The target was a DUF3253 domain-containing protein from Actinomycetota. Its binding site brought together helices, loops and a piece of strand, mixing charged side chains with small nonpolar surfaces. Against it stood a helical minibinder of 93 residues.

Target sequence: MQPVDTALEVAILELLAGRARDASICPSEAARHVGGETWRALMEPARMAARRLVERGEVQITQAGRVVDPSRAKGPIRVRRSRR

Starting binder: MSLDELTDALVDRIFQEWDEMSGEPYKNPKKRRRVRRLFKRVIREALERLAAAGRLTPATLDRIVDAGFDFLYELDRGASYAAGKANILEAVR

In silico complex, binder last:
Amino acid sequence: MQPVDTALEVAILELLAGRARDASICPSEAARHVGGETWRALMEPARMAARRLVERGEVQITQAGRVVDPSRAKGPIRVRRSRR
Amino acid sequence: MSLDELTDALVDRIFQEWDEMSGEPYKNPKKRRRVRRLFKRVIREALERLAAAGRLTPATLDRIVDAGFDFLYELDRGASYAAGKANILEAVR
Repeated sequence: MQPVDTALEVAILELLAGRARDASICPSEAARHVGGETWRALMEPARMAARRLVERGEVQITQAGRVVDPSRAKGPIRVRRSRR
Repeated sequence: MSLDELTDALVDRIFQEWDEMSGEPYKNPKKRRRVRRLFKRVIREALERLAAAGRLTPATLDRIVDAGFDFLYELDRGASYAAGKANILEAVR
């Protein structure tokens, strides 16, 4: 796993930790946090980082506020802390 | 920052996040302008309610963005404007 992939996982968790417990983020926020102006190149890595965090039980991926299976989700997603 | 400026900033953030995740702008320019005007009205009302209650905080602004993004997602899939407007206002109760 590349250092950037770890940095994206950390960025997702840090962004969520700075927000309200029930808040969500767009993966592009993590991509911008790590890559600045190169964020577009980091969008797919950021999505994959979010999926790895789901596998570890640390976050959930949602659409319209509903938890979705990351492998089946189509269209824009948000990421939030796991509810318990 | 004025409520008008804050409204514009939150609407811009919602549509920017949508564009970034979708890889393309929301709908055609005419439809996008119409939906953006709707979002400005609804978000301005939510901000006025928060301001009147002394509850303009980073956390409540984030809730507006979350609800707004979800509303845009639902509109893209054909939901009605009325349902999504209610959800944004509920998010700030």

Every structure and every change in binding described here came from computation, and none was measured at the bench. The binder began with helix 1 facing the target around C26 and E29, and helix 3 running past the target's S24, A64 and P76. In each round, a script made replacements in the parent sequence, meaning the best binder up to that point.

## Round 1: M21L

We began in helix 1 with M21L. The methionine lay against the target's C26, P27, R47 and P76, and its backbone hydrogen-bonded to R47. Predicted affinity fell sharply, and the variant could not be placed on the target with confidence. Leucine is also hydrophobic, but it branches, so perhaps this spot needed a slimmer, more flexible chain.

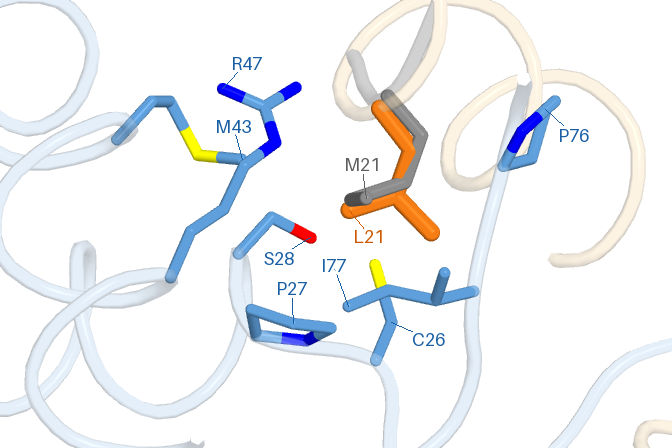
M21L overlaid on the parent pose near target C26, P27, R47 and P76, with the old side chain gray, the new one orange and target residues blue. In every panel, a dashed line is a polar contact in that particular model; the text goes by what most predictions agree on, which may be fewer bonds.

## Round 2: D70L

Over in helix 3, D70L replaced an aspartate that rested on the target's A64. Predicted binding was much weaker, with no reliable pose. A leucine beside an alanine sounds reasonable, and that contact alone did not explain the loss.

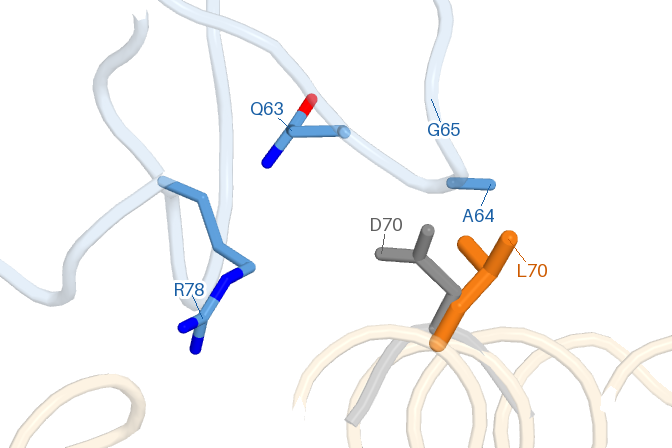
D70L overlaid on the parent pose near target Q63, A64 and G65.

## Round 3: E17I/V35I/T60A

Next came E17I/V35I/T60A. Binder E17 touched the target's C26 and formed a salt bridge with R78, while sitting near the like charge of E29. Binder V35 and T60 had no steady target contacts. The trio was predicted to diminish binding greatly, leaving the pose uncertain. Isoleucine could offer R78 no polar partner, but the blame could not be assigned to one replacement.

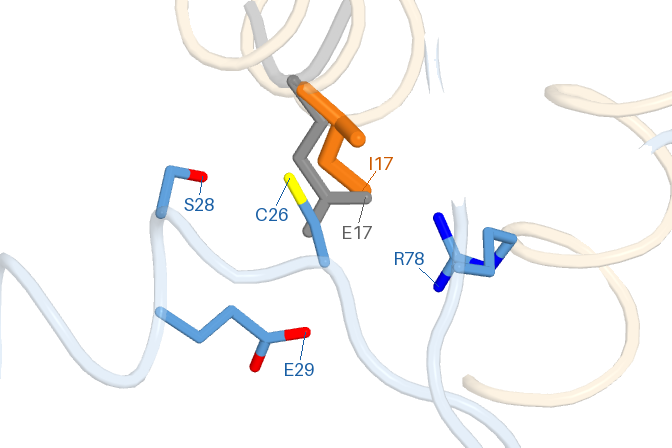
E17I overlaid on the parent pose near target C26, E29 and R78.

## Round 4: F69W

F69W enlarged a helix 3 ring that lay on the target's P76 and R78. Predicted affinity fell. Tryptophan kept both contacts, but the salt bridge from binder D62 to target R19 disappeared. The larger ring may have nudged the helix out of position.

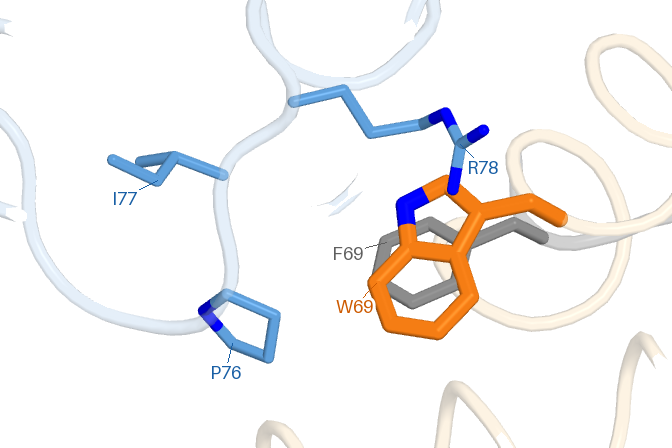
F69W beside target P76, I77 and R78.

## Round 5: E20Q/D62Y/D70N

E20Q/D62Y/D70N removed three negative charges. Binder E20 had touched the target's S28 and W39, hydrogen-bonded to S28 and formed a salt bridge with R32. Binder D62 had paired with target R19, and D70 had met target A64. Predicted binding was far weaker, and no convincing complex emerged. Giving up two salt bridges was a plausible cause, though the replacements were not separated.

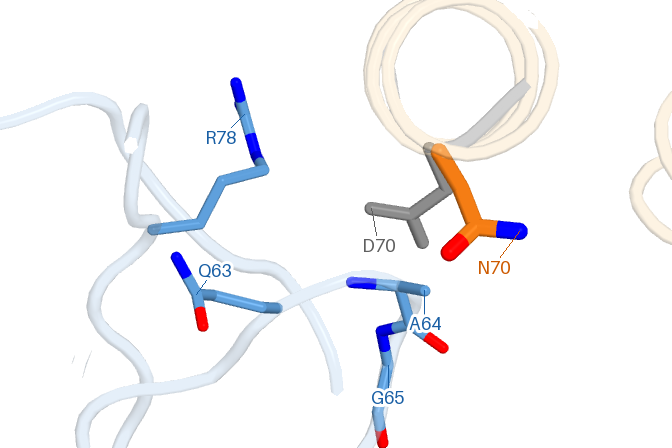
D70N overlaid on the parent pose near target Q63, A64 and G65.

## Round 6: Y73R

With Y73R, helix 3 exchanged a tyrosine that lay across the target's Q63, A64 and P76 and hydrogen-bonded to Q63. This was predicted to diminish binding severely, and the binder's placement became doubtful. Arginine probably could not reproduce the ring's fit, and it brought positive charge toward an already basic surface.

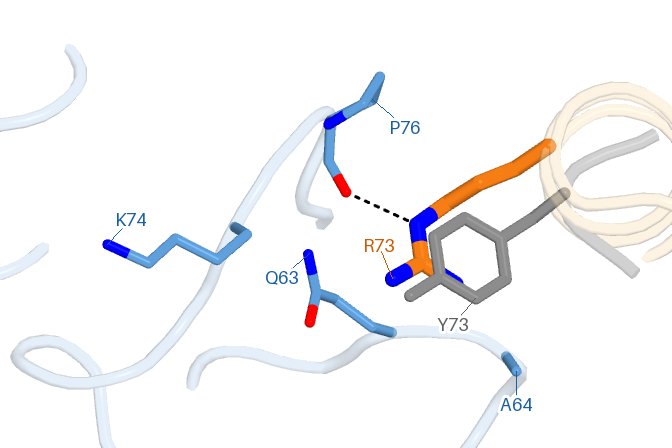
Y73R with target Q63, A64, K74 and P76.

## Round 7: E74R

One position along, E74R reversed the charge of a glutamate that touched target A64 and formed a salt bridge with target R66. Predicted affinity held about level, so the parent sequence stayed. The arginine still touched A64 and now hydrogen-bonded to its backbone, which may have offset the lost bridge.

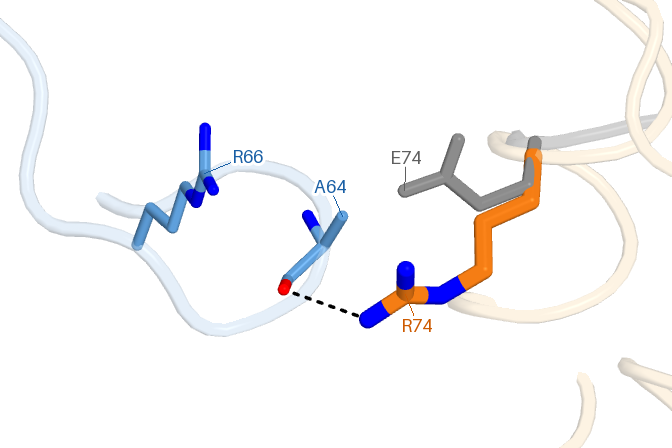
E74R beside target A64 and R66.

## Round 8: E20M

Back in helix 1, E20M changed only the glutamate that engaged the target's S28, R32 and W39. Predicted affinity dropped steeply, without a trustworthy pose. Methionine had a similar reach but no carboxylate, which suggested that the bonds to S28 and R32 mattered. That reading also fitted round 5.

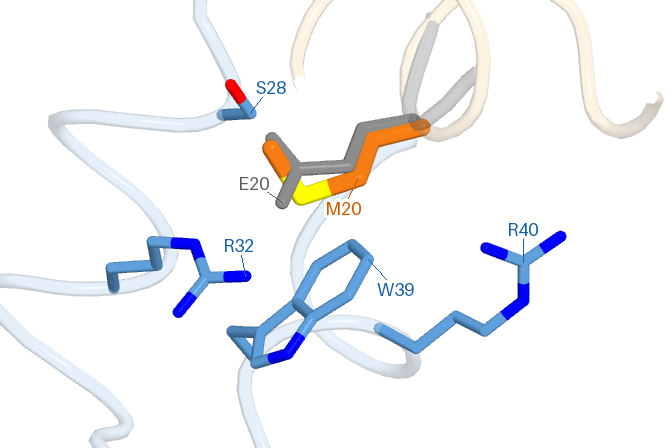
E20M with target S28, R32, W39 and R40.

## Round 9: M21L/Y73W/E74K

M21L/Y73W/E74K involved both contacting helices. Binder M21 had sat among the target's C26, P27, R47 and P76, Y73 against its Q63, A64 and P76, and E74 against its A64 and R66. Predicted binding was much weaker, and the arrangement of the partners was unresolved. Since M21L had done as much alone, we learned little about the other two replacements.

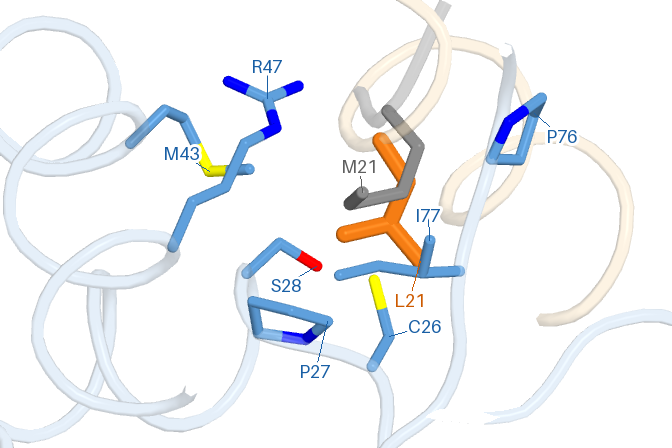
M21L overlaid on the parent pose near target C26, P27, R47 and P76.

## Round 10: E17Q

E17Q put an amide in place of the helix 1 carboxylate that touched target C26, paired with R78 and lay close to E29. Predicted affinity rose dramatically, and this became the parent sequence.

The glutamine kept the C26 contact and hydrogen-bonded to both E29 and R78. Binder E20 also gained packing against target R32, and binder F69 against target C26. Why trade away a salt bridge? Between an acid and a base, glutamate attracts one and repels the other, whereas an amide can donate a hydrogen bond to the first and accept one from the second. That was the likely advantage, and one the isoleucine of round 3 could not have offered.

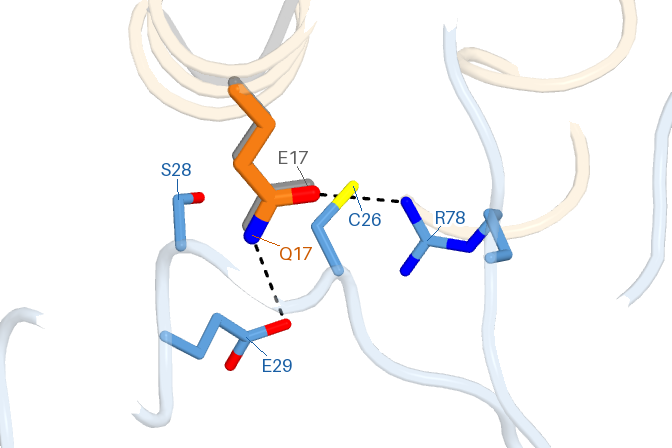
E17Q among target C26, S28, E29 and R78.

## Round 11: M21Q

M21Q altered a methionine that by then touched the target's C26, P27, S28, M43 and P76, with its backbone bonded to R47. The replacement was predicted to boost binding and was carried forward alongside E17Q.

Glutamine packed against the target's C26, P27, P76 and I77, and hydrogen-bonded to R47 and the I77 backbone, although binder F69 lost its contact with C26. Unlike leucine, glutamine stays slender until its tip, so it probably kept methionine's fit while satisfying nearby polar groups.

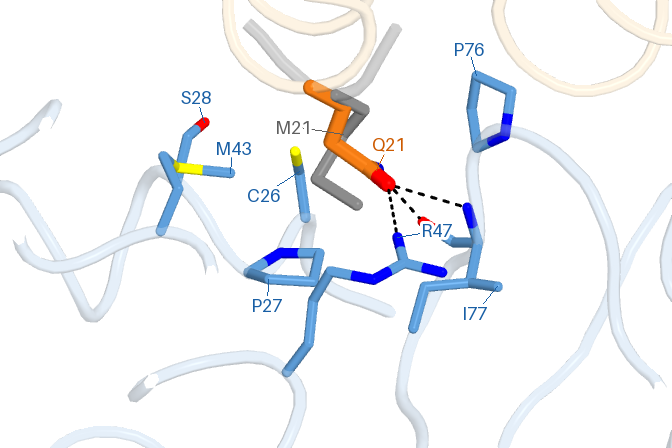
M21Q among target C26, P27, R47, P76 and I77.

## Round 12: Q16D

Q16D shortened a helix 1 side chain that only grazed target R32. Predicted binding was essentially unchanged, and the parent sequence was retained. The aspartate found no lasting partner, so an opposite charge in the neighborhood was apparently not enough.

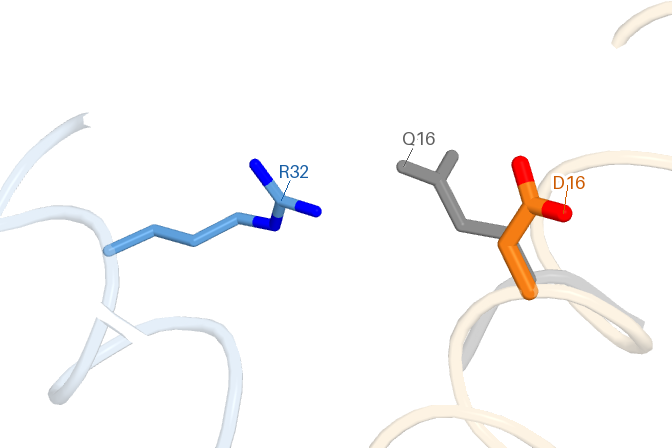
Q16D near target R32.

## Round 13: S22A

In the loop after helix 1, S22A replaced a serine that just brushed target P76. Predicted affinity hardly moved, and the replacement was set aside. Alanine made no steady contact, suggesting that the hydroxyl had contributed little.

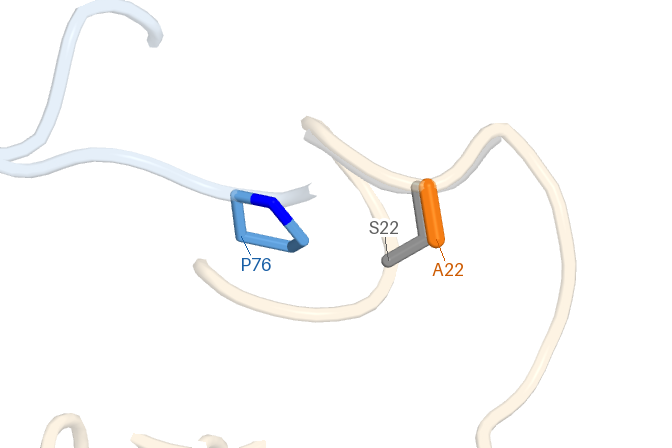
S22A near target P76.

## Round 14: K85R

K85R exchanged one basic residue for another in helix 4, where lysine had no regular contact with the target. Predicted binding stayed much the same, as did the parent sequence. Arginine did not engage the target either.

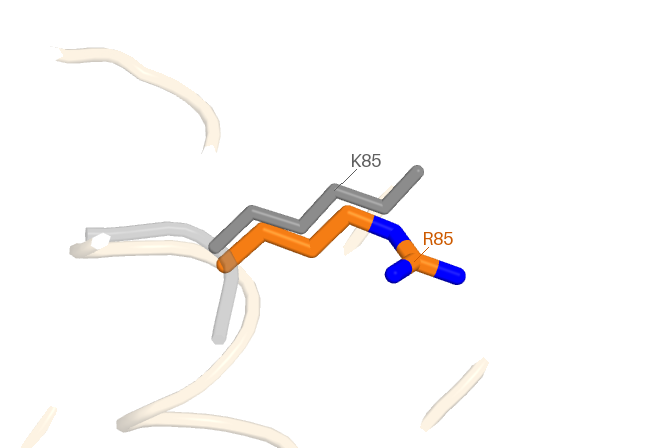
K85R, with no target residue close enough to draw.

## Round 15: E24G/L38F/L61A

E24G/L38F/L61A changed the binder's loop, helix 2 and helix 3, respectively, at positions without steady target contacts. Predicted binding was stronger, and all three entered the parent sequence.

None of the new residues engaged the target, but binder Q17 gained packing against target E29. The binder may have settled slightly differently, though the contacts did not establish a cause or single out a replacement.

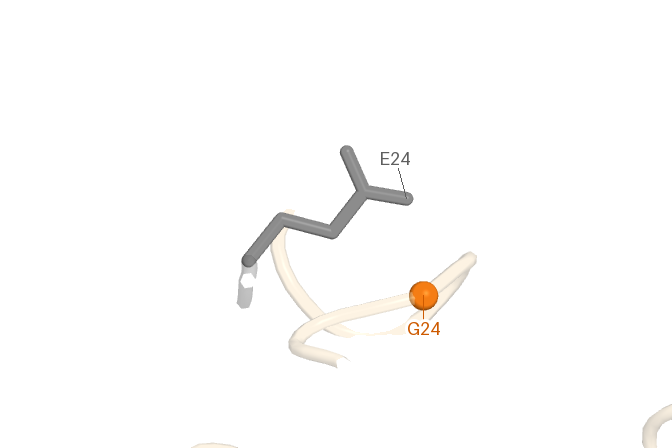
E24G with the old binder overlaid on the new pose and no target residue close enough to draw.

## Round 16: R63K/D66W/F69E

R63K/D66W/F69E ran along helix 3. Binder R63 had formed a salt bridge with target D22. Binder D66 had bonded to both the side chain and backbone of target S24 and paired with R78, while F69 had covered target P76 and R78. Predicted affinity plunged, and no dependable pose remained. Losing a polar network and an aromatic contact together probably explained it, but their shares were unknown.

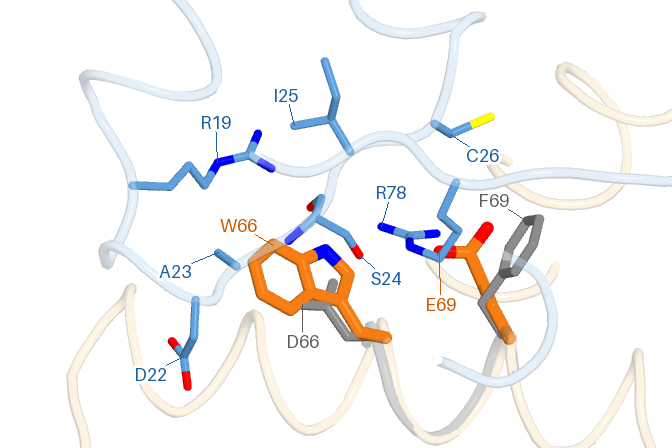
D66W/F69E overlaid on the parent pose near target S24, C26 and R78.

## The resulting binder

The best design overall came from round 15 and carried E17Q/M21Q/E24G/L38F/L61A. Its interface was modelled with confidence, and its predicted binding was far stronger than at the start.

Final binder: MSLDELTDALVDRIFQQWDEQSGGPYKNPKKRRRVRRFFKRVIREALERLAAAGRLTPATADRIVDAGFDFLYELDRGASYAAGKANILEAVR

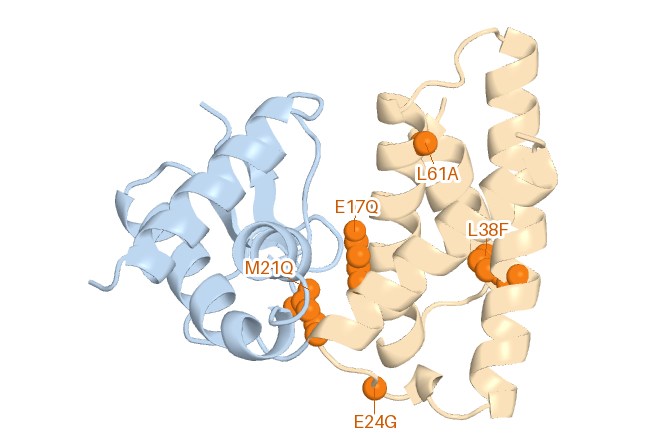
The whole final complex, with the target pale blue, the binder pale orange and side chains that differ from the start as orange spheres.

So what did this target want? On binder helix 1, the predictions favored glutamine at 17, bridging target E29 and R78, and glutamine at 21, reaching target R47 and the I77 backbone. Between them, they favored glutamate at 20 for target S28 and R32. Binder W18 rested on target P76 but was never varied.

On helix 3, the predictions favored keeping phenylalanine at 69 over target P76 and R78, aspartate at 70 beside A64, and tyrosine at 73 against Q63 and A64. Binder D62, R63 and D66 supplied salt bridges to target R19, D22 and R78, respectively, though they were only changed in combinations. Binder positions 16, 22, 74 and 85 tolerated the alternatives tried.

The predictions argued against a negative charge at binder position 17, methionine at 20, leucine at 21 or 70, a larger ring at 69 and arginine at 73. Above all, they favored side chains that fitted closely and gave the target's polar groups a suitable partner.